Recognition of a DUF3892 domain by an antibody Fv

The surface that this antibody fragment covers on its target, a DUF3892 domain-containing protein from the Bacteroidota/Chlorobiota group, is largely aromatic and aliphatic. It comprises the loop at the C-terminal end of the sequence and an adjoining patch of strands and loops, with an arginine and an aspartate among the nonpolar residues. Every structure and outcome described here is computed, and none has been measured.

Target sequence: MAEYRISGVWKNSDGVITAYAFHTVTGPNKLTRAQKKTKAEAIATVELKGNHTITWLWNYKTSRFELGEKVTVVGTGNNKYLRSNPDNQLTDNLGHLINFDWIAP

Starting Fv: VH: QVQLQQSAAELARPGASVKMSCKASGYNFIMYSMHWVKQRPGQGLEWIGYILALVDLIEYNQNFKDKTTLTADKSSSTAYMQLNSLTSEDSAVYYCARLNPKGALDYWGQGTLVTVSA VL: DIVLTQSPASLAVSLGQRATISCRASESVLKSGRIVLNWFQQTPGQPPKLLIYGASNLFSGVPARFSGSGSGTDFSLNIHPMEEDDTAMYFCQQAKRLPFTFGGGTKLEIK

Computed backbone of the complex, before any changes:
Amino acid sequence: MAEYRISGVWKNSDGVITAYAFHTVTGPNKLTRAQKKTKAEAIATVELKGNHTITWLWNYKTSRFELGEKVTVVGTGNNKYLRSNPDNQLTDNLGHLINFDWIAP
Amino acid sequence: QVQLQQSAAELARPGASVKMSCKASGYNFIMYSMHWVKQRPGQGLEWIGYILALVDLIEYNQNFKDKTTLTADKSSSTAYMQLNSLTSEDSAVYYCARLNPKGALDYWGQGTLVTVSA
Amino acid sequence: DIVLTQSPASLAVSLGQRATISCRASESVLKSGRIVLNWFQQTPGQPPKLLIYGASNLFSGVPARFSGSGSGTDFSLNIHPMEEDDTAMYFCQQAKRLPFTFGGGTKLEIK
């Protein structure tokens, strides 16, 4: 029964996403500060029935965040991962979000 | 060019709190994490934590998570650190420093001296 | 936590001679193919000043007599020729993972 935004990711040395920056929607145009969630925590949050998660994309030209695409869990068991689906096309594992490894390690 | 201007020295009693500031200029404040570092007299450097103002992402050294509160004001390009429940162990110089994309604390403020005495 | 061990703790060097300061990390400080081992100079009453980043890259405005080297877990800062203004504390620092940690420092002075 909660709404989330994902604003960025952390990756390991192999380029695999290990954590996600989550924000909880608390009201009209109101978000919490970023919470770093591990991949397992992020998957559990996104796949809980009633939860709704969208990417939150930084636009460098306007210096504003914009709503992105719905995030879903793909795969089964130990092979689950998060994915977004822009414009009726599948995208990869959210690798297009801000990489926080070097600016927020 | 890049400058980090820290607030004036603080004299405080045990049990009190102090809040210091670090005003950034010459770069896009929200896109670089601001780090805080403690140095007691004649001693080494100890990393406290950082804030990334873009999304208010905060990380603490576990040794400081119950001692410190980091905040930022995007509109004034200012980072803040509050120290709570002061003891003589908190008497130190506190620096802010910017982390660049190469993994280096490249620019530092001049430091804020905190003196805790009864 | 990554422990950085500097040696020596104190060093006296004659003007014009070479000063060498060592830093050993308790584990590799490689992050995504880049070494994240940095060197700082601190004179009394001043903030630390970045000298070298990524083990060997000279920071802008730092004199060429400073150089850094090393890989894996063993790193060195070299100052040659030693000048009077180089009397300071020197620290290595790692940025591979939190918490960031510093070496214990090396006091360098003119002999």

Binder residues carry the prefix H: or L: for the heavy or light chain, and target residues have no prefix. Numbering is sequential along each chain and follows no antibody scheme.

In the starting model, CDR-H1 and CDR-H2 lie over Trp58, Phe65 and Phe100, and CDR-H2 extends to Arg33 and Ala34. Both chains meet the terminal loop, from Asp101 to Pro105. Each mutant is made from the running best, initially the starting Fv, and compared with it.

H:Y50K in the binder is expected to lower affinity for the target sharply. H:Tyr50, in CDR-H2, rests against Ala104 and Pro105 and hydrogen-bonds to their backbone. Lysine keeps the hydrogen bonding but loses the packing against Pro105. A donor alone therefore seems insufficient, perhaps because a flexible, charged chain cannot replace an aromatic face against proline.

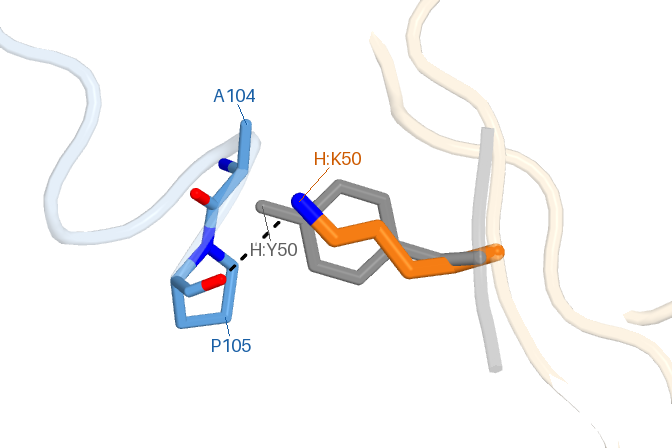
H:Y50K beside Ala104 and Pro105, with the old side chain in gray, the new one in orange and target residues in blue. In every panel, a dashed line is a polar contact in that particular model; the text counts only contacts that most of the models share.

Computed for L:L98Y: much weaker binding to the target. L:Leu98, in CDR-L3, also lies against Pro105. Tyrosine retains that contact and adds a hydrogen bond to the proline backbone, while H:Leu52 gains contact with Ile103. However, H:Tyr50 loses its hold on Pro105, and L:Lys31 its packing against Asp101. The larger side chain appears to make its new bond at the expense of its neighbors.

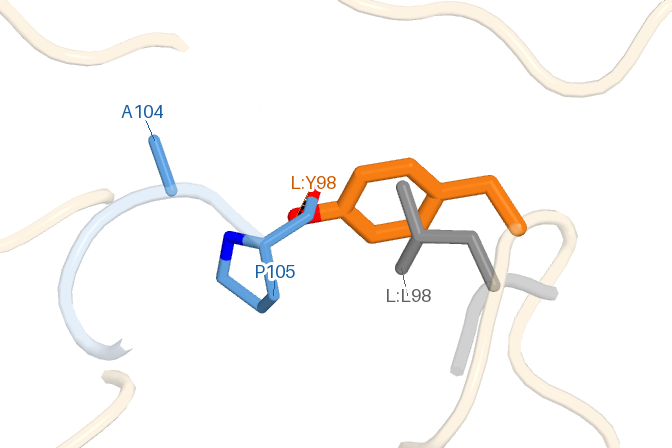
L:L98Y with Ala104 and Pro105 of the target.

The predicted effect of H:D56Y on binding is about neutral. Aspartate and tyrosine at this CDR-H2 position both lie against Arg33, which suggests that the negative charge is dispensable despite the nearby arginine. The replacement is not carried forward.

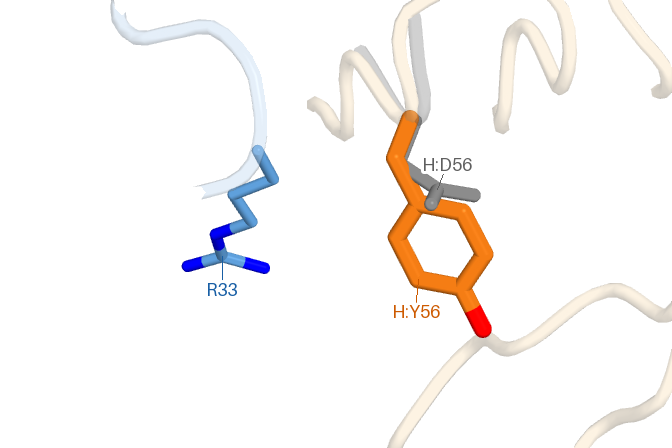
H:D56Y next to Arg33 of the target.

It would seem from the model that H:I30S with H:Y50F leaves affinity lower. H:Ile30, in CDR-H1, touches Trp58, whereas serine finds no lasting partner. Phenylalanine preserves the packing of H:Tyr50 on Ala104 and Pro105 but has no hydroxyl to bond with their backbone. Either loss could be responsible.

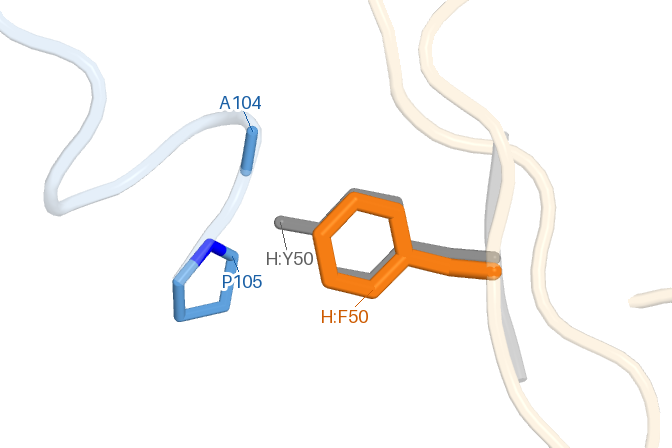
H:Y50F with Ala104 and Pro105 of the target.

H:L54E is expected to lower affinity greatly. H:Leu54, in CDR-H2, sits against the rings of Trp58 and Phe65. The mutant cannot be placed reliably on the target, so its contacts are unknown. A likely cause is the cost of stripping water from a carboxylate at an aromatic surface that suits leucine.

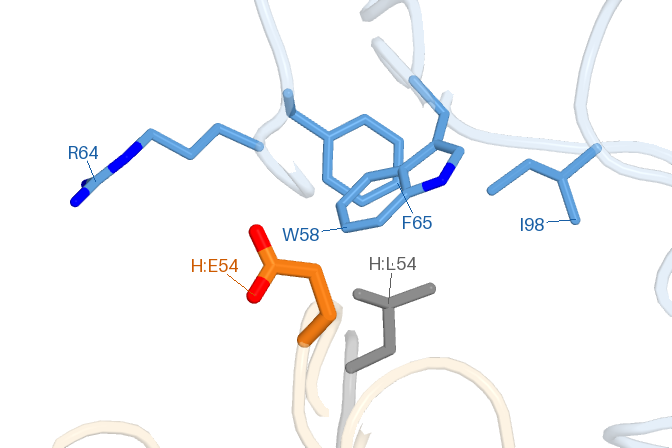
H:L54E with target residues Trp58, Arg64, Phe65 and Ile98.

Computed for H:I30V, H:S33G and H:G103K together: far weaker binding. In CDR-H1, valine only grazes Trp58, and glycine gives up the hydrogen bond from H:Ser33 to the Ile103 backbone. In CDR-H3, where glycine hardly reaches Trp102, lysine lies against that ring and bonds to the Asp101 backbone. L:Lys31 loses those same interactions and its packing on Asp101, forming a salt bridge to the aspartate instead. The new lysine may thus merely take over existing contacts while CDR-H1 loosens, although the separate effects are unresolved.

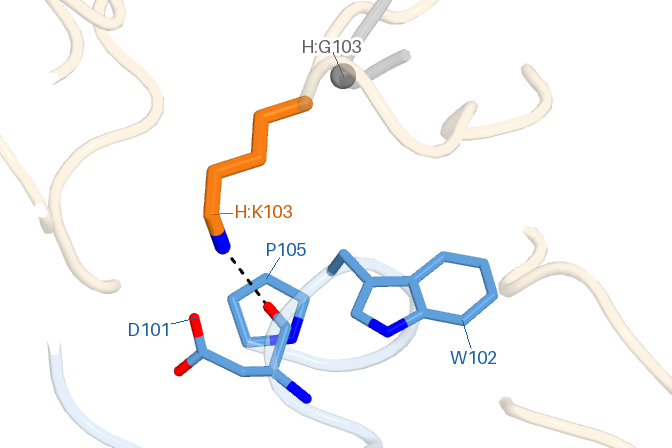
H:G103K with target residues Asp101, Trp102 and Pro105.

The modelled effect of H:D56W with L:K31V on binding is strongly negative. Tryptophan stays against Arg33, as aspartate does. In CDR-L1, valine keeps the contact of L:Lys31 with Trp102 but neither touches Asp101 nor bonds to its backbone. Since H:56 tolerates tyrosine, suspicion falls on the shortened light-chain residue, though a cost from the tryptophan is not excluded.

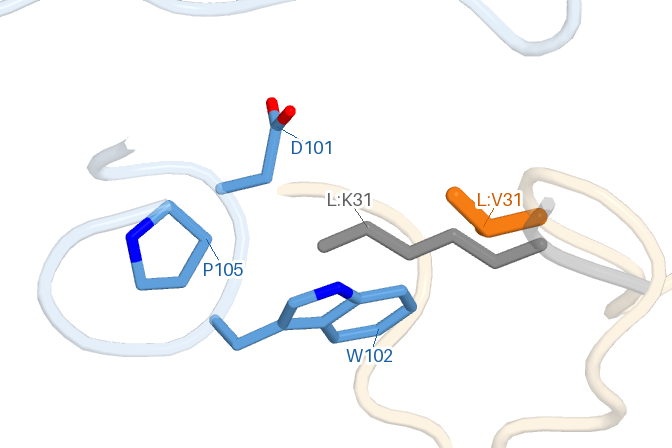
L:K31V with target residues Asp101, Trp102 and Pro105.

It would seem that H:L54D, H:D56P and L:L98D leave predicted affinity far lower. No dependable bound arrangement emerges, so only the original contacts can guide interpretation. Carboxylates replace the leucines that face Trp58 and Phe65 in one place and Pro105 in another. Proline, opposite Arg33, also constrains the backbone next to H:Val55, whose main chain bonds to that of Ala34. The result agrees with H:L54E, but any of the replacements may contribute.

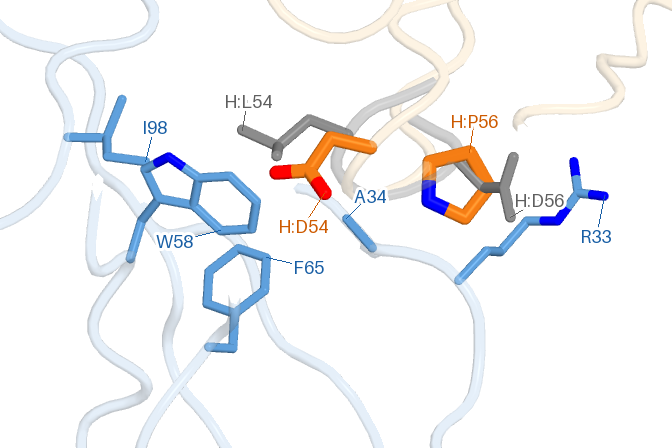
H:L54D and H:D56P laid onto the earlier design's pose, with target residues Arg33, Ala34, Trp58, Phe65 and Ile98.

H:I30F with H:L52V is expected to lower affinity. Although larger than isoleucine, phenylalanine fails to keep a stable contact with Trp58. In CDR-H2, H:Leu52 spans Phe100 and Ala104, whereas the shorter valine meets Ile103 and Ala104 and lets go of Phe100. L:Lys31 also loses its hold on Asp101. Poorer coverage of the target's aromatic rings is a plausible cause, but neither replacement is isolated.

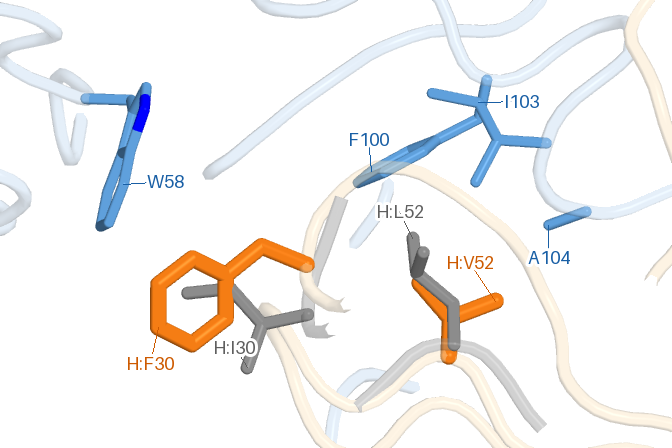
H:L52V and H:I30F with target residues Trp58, Phe100, Ile103 and Ala104.

Computed for H:K102R with L:L98T: essentially unaltered binding. Lysine and arginine at this CDR-H3 position both merely brush Trp102. Threonine gives up most of the leucine's contact with Pro105, while H:Leu52 picks up Ile103. L:98 thus seems to accept a small, uncharged residue more readily than a bulky tyrosine. The starting Fv remains the running best.

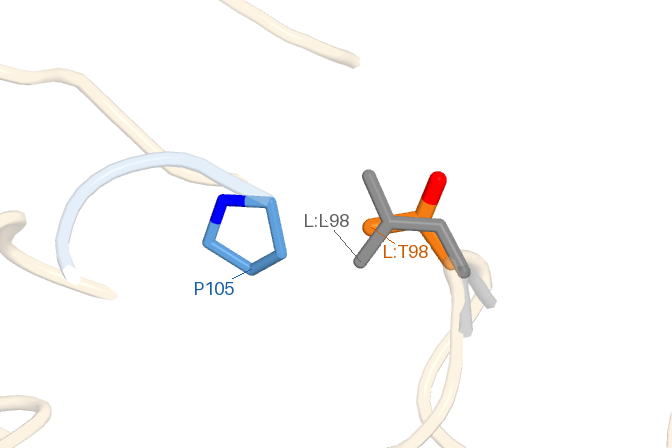
L:L98T next to Pro105 of the target.

The predicted effect of H:M31F, H:L99F and L:S32N on binding is positive. In CDR-H1, phenylalanine keeps the methionine's contact with Trp58 and extends to Tyr60. In CDR-H3, phenylalanine adds Trp102 to the leucine's contact with Pro105. In CDR-L1, where serine only skims the target, asparagine settles against Asn12 and Ser13 and bonds to the Lys11 backbone. Elsewhere, H:Leu54 gains Phe100, H:Leu52 exchanges Ala104 for Ile103, and L:Lys31 ceases to pack against Asp101. Each new side chain reaches more of the target, so the gain can be assigned only to the group. This mutant becomes the running best.

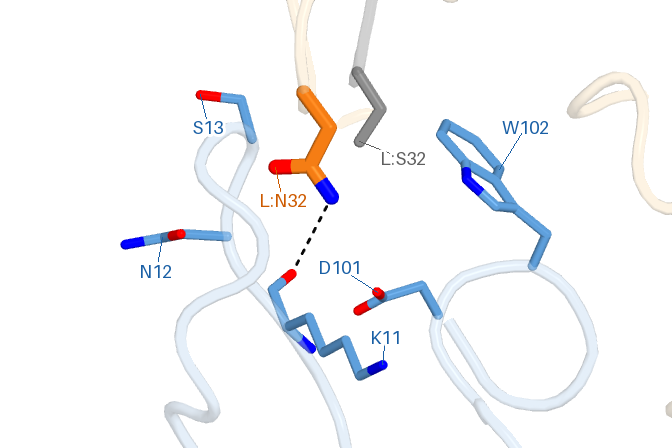
L:S32N with target residues Lys11, Asn12, Ser13, Asp101 and Trp102.

It would seem that H:P101R leaves computed affinity about where it was. The CDR-H3 proline has only a glancing contact with Trp102. Arginine lies against Ile103, but H:Leu54 loses Phe100, and the changes may offset each other. The running best keeps its proline.

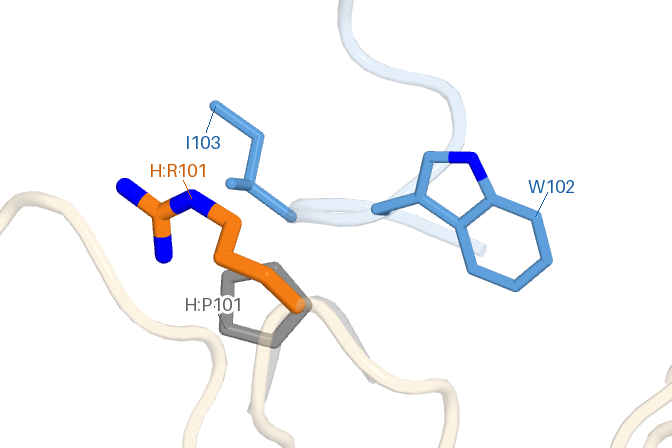
H:P101R with Trp102 and Ile103 of the target.

H:Y50W with H:G103L is expected to lower affinity severely. Tryptophan covers Ala104 and Pro105 without the tyrosine's hydrogen bonding, and leucine makes no persistent contact where glycine grazes Trp102. The main-chain bond between H:Ser33 and Ile103 also disappears, as do the contact of H:Phe99 with Trp102 and the bond from L:Lys31 to Asp101. Added bulk at either site may unseat the terminal loop, and neither replacement is kept.

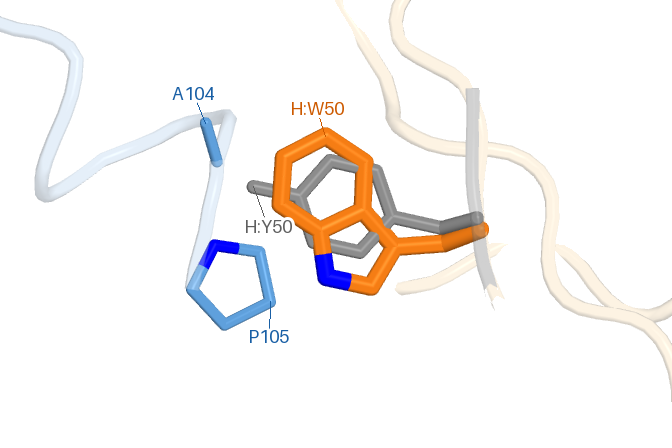
H:Y50W with Ala104 and Pro105 of the target.

Computed for H:L52F: tighter binding to the target. Leucine in the running best touches Phe100 and Ile103, and phenylalanine reaches Ala104 as well. The gain comes despite the loss of the main-chain bond from H:Ser33 to Ile103, and of contacts from H:Leu54 to Phe100 and H:Phe99 to Trp102. The ring probably fills this nonpolar site more completely, a reading consistent with the earlier decline of the mutant bearing valine here. H:Phe52 joins the running best.

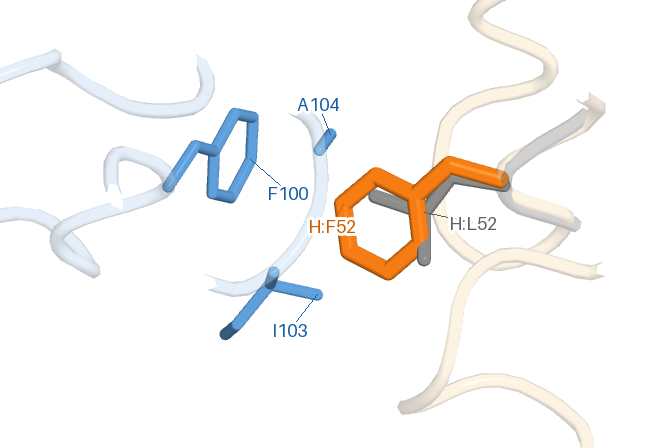
H:L52F with target residues Phe100, Ile103 and Ala104.

The modelled effect of H:S33T with L:K31R on binding is positive. Threonine preserves the serine's remaining hydrogen bond to the Ile103 backbone and adds packing against Ala104, presumably through its methyl group. Arginine, like lysine, bonds to the Asp101 backbone and touches Trp102, but it also lies against Asp101 and Pro105 and forms a salt bridge with the aspartate. H:Leu54 regains Phe100, and H:Pro101 meets Ile103. Both replacements extend an existing interaction, and their shares of the gain cannot be separated. Both are carried forward.

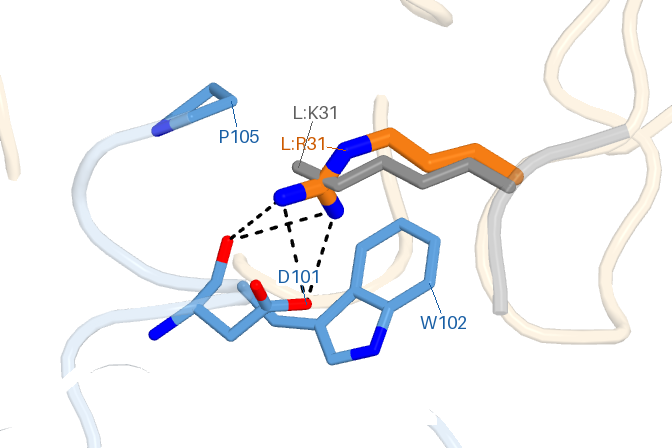
L:K31R with target residues Asp101, Trp102 and Pro105.

This mutant is the best design overall and is predicted to bind far better than the starting Fv. It carries H:M31F, H:S33T, H:L52F, H:L99F, L:K31R and L:S32N. Its interface is modelled with confidence, and in it L:Asn32 touches Asn12 and hydrogen-bonds to Asp101.

Final Fv: VH: QVQLQQSAAELARPGASVKMSCKASGYNFIFYTMHWVKQRPGQGLEWIGYIFALVDLIEYNQNFKDKTTLTADKSSSTAYMQLNSLTSEDSAVYYCARFNPKGALDYWGQGTLVTVSA VL: DIVLTQSPASLAVSLGQRATISCRASESVLRNGRIVLNWFQQTPGQPPKLLIYGASNLFSGVPARFSGSGSGTDFSLNIHPMEEDDTAMYFCQQAKRLPFTFGGGTKLEIK

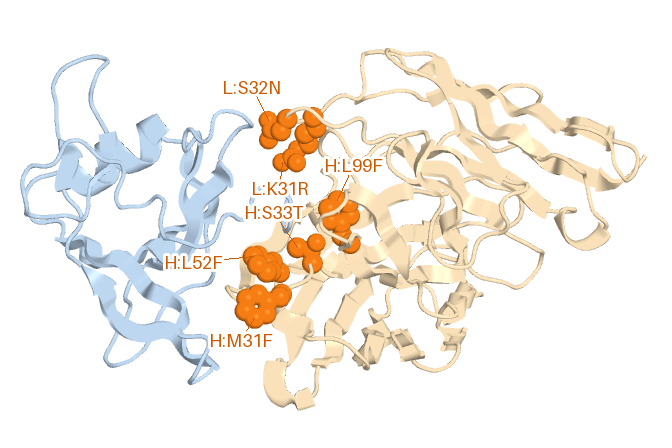
The whole final complex, with the target in pale blue, the binder in pale orange and side chains that differ from the start as orange spheres.

The predictions favor a binder that both packs against the target's terminal loop and hydrogen-bonds to its backbone. Tyrosine at H:50 does so at Ala104 and Pro105, and every mutant lacking it fares worse. A small hydroxyl-bearing residue at H:33 suits Ile103, and a long, basic one at L:31 suits Asp101, with threonine and arginine favored as a pair. Over the nonpolar surface, the models favor phenylalanine at H:52 and leucine at H:54. Phenylalanines at H:31 and H:99 and asparagine at L:32 are supported as a group, and the case for isoleucine at H:30 likewise rests on combined replacements.

There is some freedom at H:56, H:101 and H:102, and room for threonine at L:98. The predictions argue against a carboxylate facing Trp58 and Phe65 and against tyrosine at L:98. Less certainly, they disfavor a short nonpolar residue at L:31 and a large residue in place of H:Gly103. Near the terminal loop, a new contact is unlikely to help if it costs the hydrogen bonds made by H:50 and L:31.